Reworking an antibody Fv against a mitochondrial inner membrane protease subunit

The target, a protease subunit from Psoroptidia mites: MMIIKMNFLYWTTKVIRMNFHTTRNYRQLTKSLNATKKLFVYNDKQNIIGTFDKLKNAIRTFTVVVATTWCITRYFAEPILLQGPSMEPTILHNDIIIAEKYTAAFHRNDYKRGDIVVVRSPMNPHQFICKRIAAMPGDIISERFHFSNYRQTVQKGHVWLMGDNKTNSTDSREFGALPMGLIIGRVIYRIWPLNRIENLKNQFVESNKKDF

The starting Fv: VH: DVQLQESGPSLVKPSQTLSLTCSVTGDSISSGFWSWIRKFPGNRLEYMGYVGSRGKLYYNPSLKSRISITRDTSKNQYYLDLNSVTTEDTATYYCANQGYWYWGQGTLVTVSA VL: DIVLTQSPATLSVTPGNSVSLSCRASQSVEMMLHWYQQKSHESPRLLIKYAAFRESGIPSRFRGRGRGTRFRLSINSVETEDFGMYFCQQMSPGTWTFGGGTKLEIK

Numbering is sequential along each chain; binder residues are marked VH or VL, and unmarked residues belong to the target. Every structure and binding effect here is computed, not measured.

The site spans the Pro122–His126 loop, a stretch from helical Glu174 through Pro179 to Leu182, and a flank bearing Gln152, Gln155 and His158. At the start, VH meets Met123, Glu174 and Gln152, while VL covers the prolines and Leu182 and hydrogen-bonds to His126 and Gln155.

Round 1. The changes are VH Gly99Ile and VH Tyr100Leu. The glycine grazes Glu174, Phe175 and Gly176; the tyrosine lies against Gln152 and Trp160. Introducing the pair leaves predicted affinity about the same, and we keep the starting design. The isoleucine reaches Phe175 while the leucine finds no steady partner, so a gain may cancel a loss.

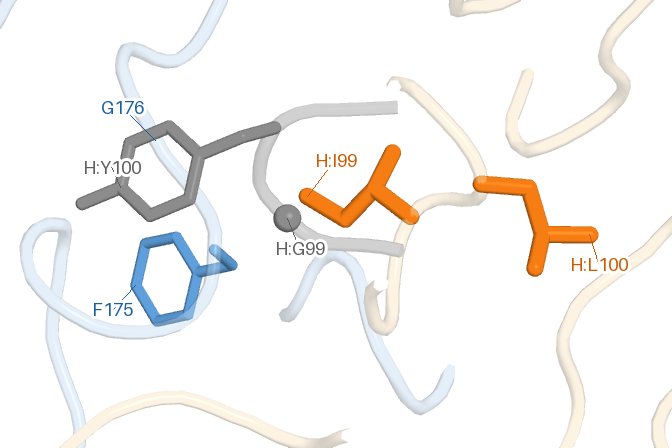
VH Gly99Ile and VH Tyr100Leu overlaid near Phe175 and Gly176, with old side chains gray, new ones orange and target residues blue. In every panel, a dashed line is a polar contact in that particular model; a bond that most other predictions lack is treated as absent in the text.

Round 2. Next come VH Tyr100Ser, VL Lys49Arg and VL Tyr50His. VH Tyr100 still rests on Gln152 and Trp160, the lysine hydrogen-bonds to Gln155 and leans on His158, and VL Tyr50 covers Pro122, Pro179 and Leu182. Binding-wise, the variant is predicted to be severely impaired, and is dropped. No reliable pose emerges. Shrinking both tyrosines plausibly costs too much packing.

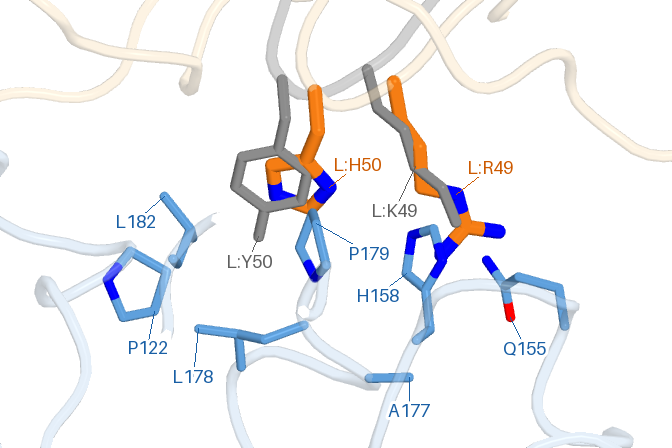
VL Tyr50His and VL Lys49Arg beside Gln155, His158, Pro179 and Leu182.

Round 3. VL Tyr50Val comes with VL Glu55Thr and VL Ser92Asp. The tyrosine sits on its proline-rich patch, while the glutamate only brushes Gln155, and the serine Met123 and Pro125. Checked in silico, this looks like a major downgrade, so we discard it. The docking is uncertain, but losing the ring is the natural suspect, since the other two residues contributed little contact.

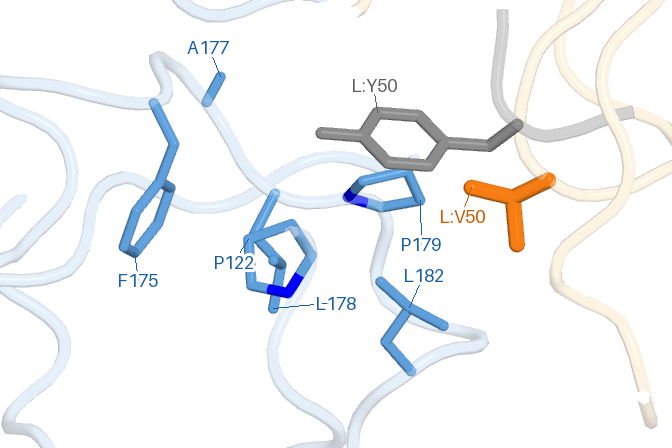
VL Tyr50Val among Pro122, Pro179 and Leu182.

Round 4. This round combines VH Gly26Ala, VH Phe33Arg, VL Ser28Gly and VL Phe53Leu. The glycine skims Ser148, VH Phe33 contacts Met123 and Glu174, the serine's backbone bonds to His126, and VL Phe53 contacts His158 and Pro179. Swapping these in is expected to leave an about equally good binder, and none is retained. The arginine keeps both neighbours and forms a salt bridge with Glu174, and the His126 bond survives, needing no side chain. However, the leucine loses His158, and backbone bonds to Glu174 and Gln155 disappear elsewhere, perhaps offsetting the bridge.

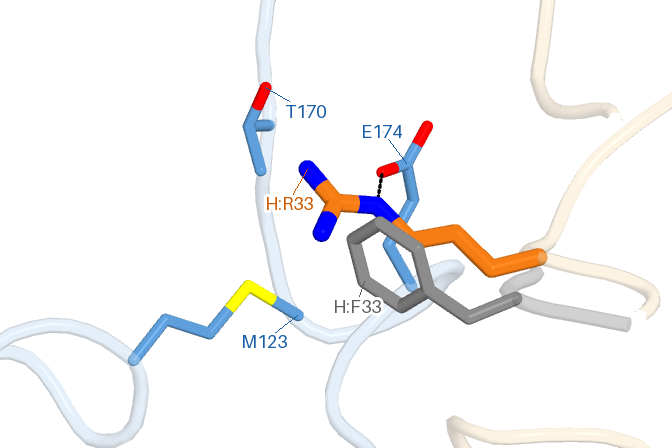
VH Phe33Arg with Met123, Thr170 and Glu174.

Round 5. In CDR-L3, VL Met91Gln, VL Ser92Trp and VL Pro93Glu replace three residues that hardly reach the Pro122–Pro125 loop. Together they are predicted to strengthen binding, giving the best design so far. The glutamine hydrogen-bonds to the Pro122 backbone; the tryptophan lies against Arg120, Pro125 and His126 and bonds to that histidine; the glutamate merely grazes it. A broad ring and a well-placed amide probably outweigh the contacts CDR-L1 loses with Arg120 and His126.

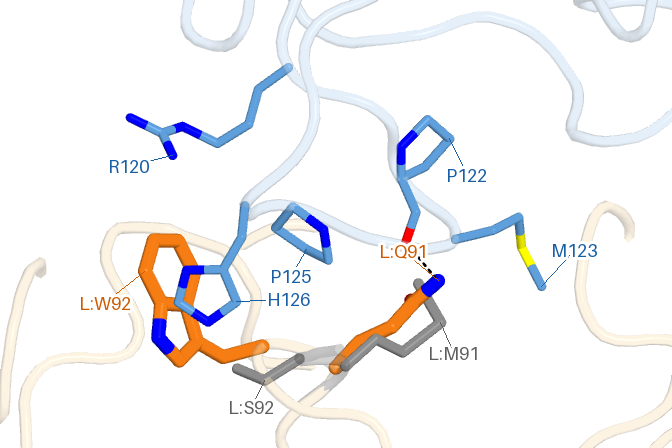
VL Ser92Trp and VL Met91Gln overlaid at Arg120, Pro122, Pro125 and His126.

Round 6. On that design we make VH Gly26Ser, VH Phe33Ile and VL Tyr50Asn. The glycine is at the fringe by Ser148, the phenylalanine touches Met123, Thr170 and Glu174, and the tyrosine rests on Pro179. The computed outcome is a sharply destabilized complex, which we set aside. There is no trustworthy pose to inspect. Two rings go at once, and a small polar amide seems a poor cover for proline.

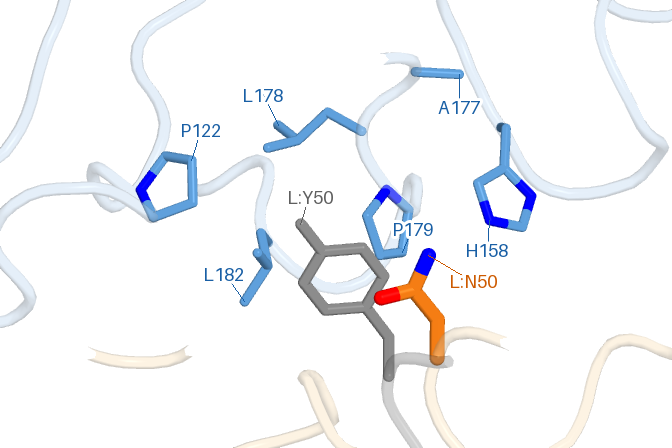
VL Tyr50Asn near Pro122, Pro179 and Leu182.

Round 7. Here we try VH Asp27Tyr, VH Phe33Tyr, VH Gly99Leu and VL Tyr50Trp. The aspartate contacts Phe147, the glycine skirts Glu174–Gly176, and the two rings sit as in round 6. Introducing all four greatly lowers predicted affinity, and they are not kept. No convincing complex forms. Every change adds bulk, so crowding is possible, and aromatic character at VL 50 does not by itself protect this combination.

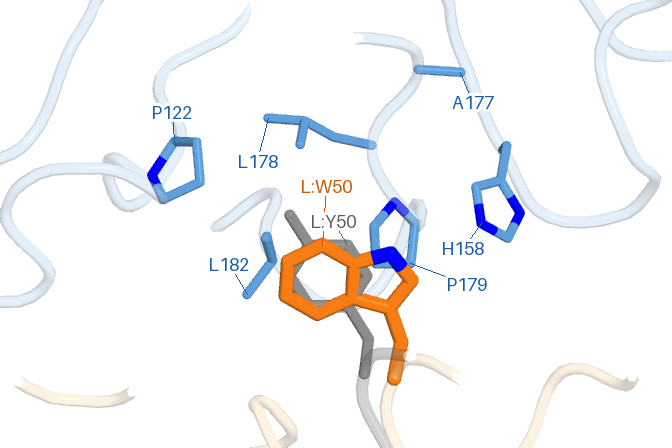
VL Tyr50Trp near Pro122, His158 and Pro179.

Round 8. The set is VH Arg54Asn, VH Tyr102Phe, VL Glu30Lys and VL Tyr50Asp. The arginine hydrogen-bonds to Thr170, VH Tyr102 has no lasting contact, the glutamate brushes Arg120, and VL Tyr50 lies on Pro179. Modelled binding is badly impaired, and the best design so far stands. With the pose unresolved, I can only infer that a carboxylate on a nonpolar patch and a lysine near Arg120 are both unwelcome.

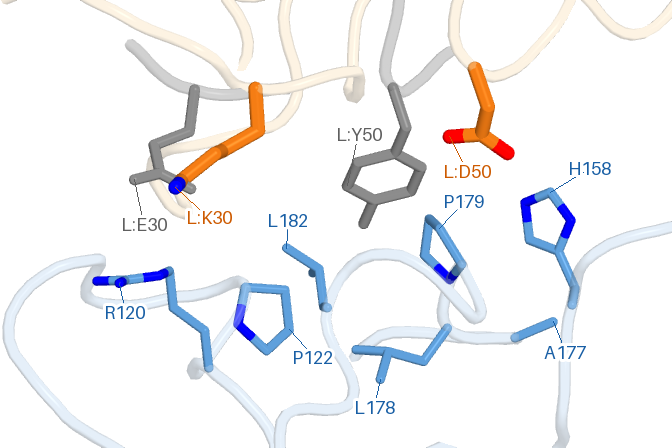
VL Tyr50Asp and VL Glu30Lys with Arg120, Pro179 and Leu182.

Round 9. VH Ser31Leu is paired with VL Ala52Glu. The serine just reaches Glu174, and the alanine has no steady partner. In silico this looks like an upgrade, and both changes carry forward. The leucine now lies against Glu174, probably along its aliphatic stem. The glutamate makes no stable contact, so the leucine is the more visible explanation, though neither is tested alone.

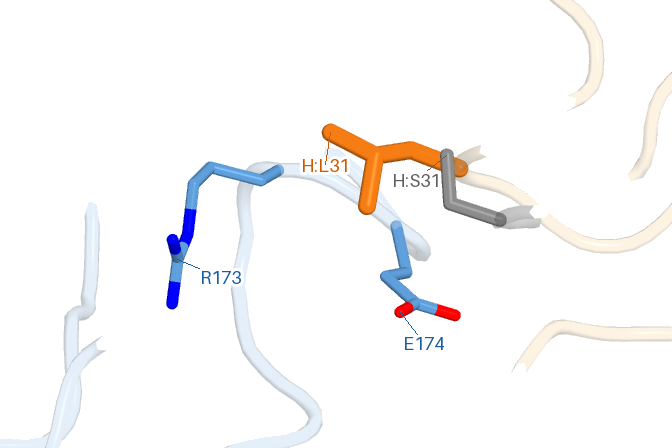
VH Ser31Leu beside Arg173 and Glu174.

Round 10. In CDR-H3 we make VH Gly99Leu and VH Trp101Phe. The glycine grazes Phe175 and Gly176, and the tryptophan has no consistent target contact. Swapping in the pair is expected to give a far weaker binder, so we leave it behind. No dependable pose results, and the old contacts do not explain why; the loop's own shape may be disturbed.

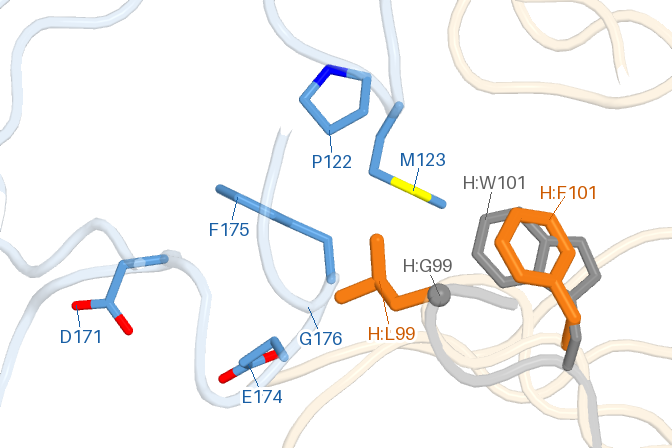
VH Gly99Leu and VH Trp101Phe superposed on the earlier pose near Met123, Phe175 and Gly176.

Round 11. This variant carries VH Asp27Thr, VH Ser28Pro, VL Met31Phe and VL Tyr50Ser. The VH pair skims Phe147, the methionine contacts Pro179, Gly181 and Leu182, and the tyrosine shares Pro179. The set is predicted to weaken binding drastically and is rejected. Its placement is unclear, but both VL changes disturb one nonpolar patch, trading away a flexible chain and a broad ring.

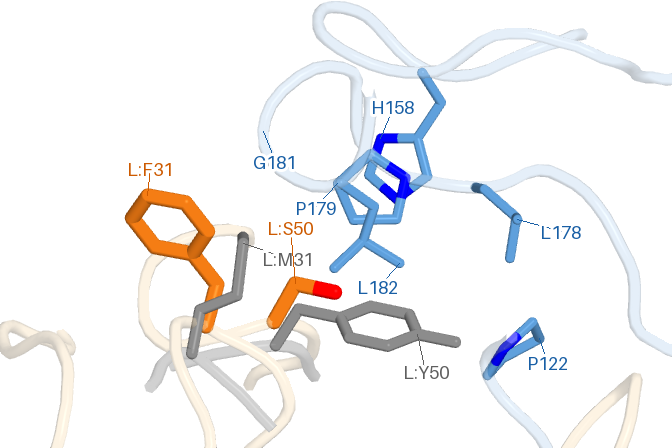
VL Met31Phe and VL Tyr50Ser superposed on the earlier pose at Pro179, Gly181 and Leu182.

Round 12. CDR-H3 receives VH Gln98Leu, VH Gly99Leu, VH Tyr100Lys and VH Trp101Phe. The glutamine contacts Met123, the glycine and tryptophan sit as in round 10, and the tyrosine touches Gln152, Trp160 and Gly176 and bonds to the Ser172 backbone. The computed outcome is a more stable complex, now the best design so far. The pose shifts: VH Leu99 nestles against Pro122, Met123 and Phe175, while VH Lys100 runs along Glu174–Gly176 and bonds to the Arg173 backbone. VH Leu98 and VH Phe101 make no steady contact. CDR-H1 gains Tyr150, Gln152 and Arg173, while Thr170 is released. Only the changes at VH 98 and 100 distinguish this from round 10, so one or both presumably let the other pair fit.

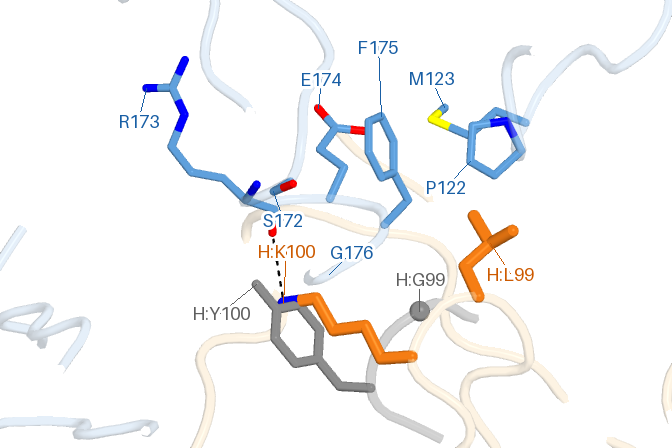
VH Tyr100Lys and VH Gly99Leu with Pro122, Met123, Arg173 and Phe175.

Round 13. We make VH Leu99Thr, VL Tyr50Arg, VL Glu55Asn and VL Ser56Arg. The leucine holds its new contacts, the tyrosine covers Leu178, Pro179 and Leu182, and the glutamate and the serine's backbone hydrogen-bond to Gln155. Introducing these lowers predicted affinity steeply, and none is adopted. No credible pose remains, plausibly because two nonpolar anchors turn polar while the Gln155 partners are also altered.

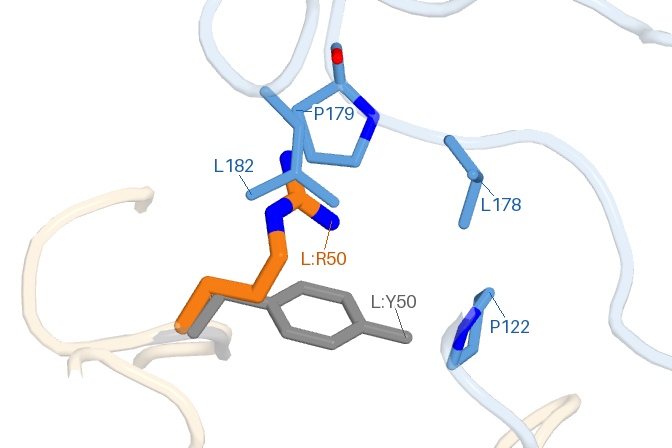
VL Tyr50Arg superposed on the earlier pose at Leu178, Pro179 and Leu182.

Round 14. The changes are VH Tyr102Arg, VL Met31Leu and VL Phe53Leu. The tyrosine brushes Gln152, the methionine touches Arg120 and Leu182, and the phenylalanine spans Pro179, Gly181 and Leu182. Predicted binding is impaired, so the variant is not kept. The arginine and VL Leu31 make no steady contact, VL Leu53 retains only Pro179, and VH Lys100 loses much of its hold. VL Phe53Leu was tolerated in round 4, so its cost may depend on the pose or the accompanying changes.

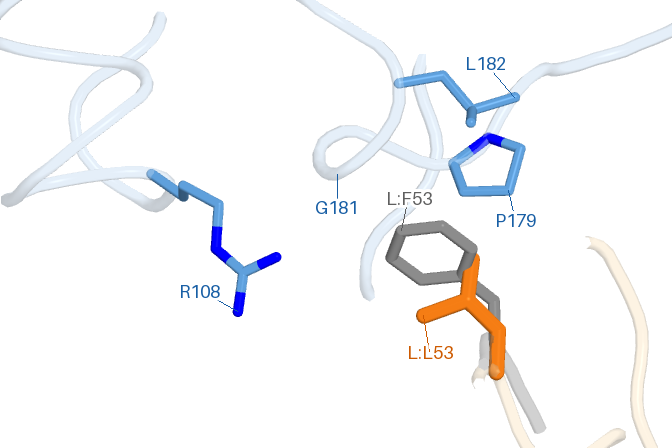
VL Phe53Leu with Arg108, Pro179, Gly181 and Leu182.

The best design overall is that of round 12, which includes the changes from rounds 5 and 9 and is predicted to bind far better than the start, with a confidently modelled interface: VH: DVQLQESGPSLVKPSQTLSLTCSVTGDSISLGFWSWIRKFPGNRLEYMGYVGSRGKLYYNPSLKSRISITRDTSKNQYYLDLNSVTTEDTATYYCANLLKFYWGQGTLVTVSA VL: DIVLTQSPATLSVTPGNSVSLSCRASQSVEMMLHWYQQKSHESPRLLIKYAEFRESGIPSRFRGRGRGTRFRLSINSVETEDFGMYFCQQQWEGTWTFGGGTKLEIK

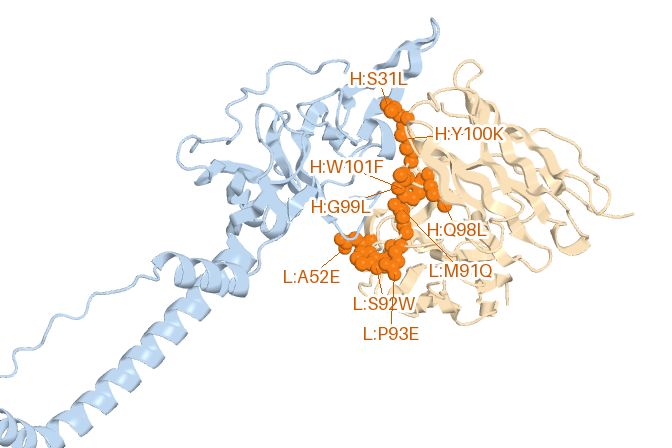
The final complex, target pale blue and binder pale orange, with side chains that differ from the start as orange spheres.

For this target, the predictions favor covering the nonpolar Leu178–Leu182 patch with VL Tyr50, supported by VL Phe53 and a flexible VL Met31. Every variant replacing that tyrosine fares far worse, although each carries other changes too. At the Pro122–His126 loop, they favor a large aromatic at VL 92 and a hydrogen-bonding amide at VL 91. Around Arg173–Phe175, they favor leucines at VH 31 and 99, the latter as part of the remodelled CDR-H3 with VH Leu98, VH Lys100 and VH Phe101.

At the rim, acidic side chains suit the final model: VL Glu30 pairs with Arg120, VL Glu52 now reaches Arg108, and VL Glu55 and VL Glu93 hydrogen-bond to Gln155 and His126. The predictions argue against shrinking or charging the residues over the nonpolar patch, probably against more positive charge near Arg120, and against enlarging VH 99 without regard to its neighbours.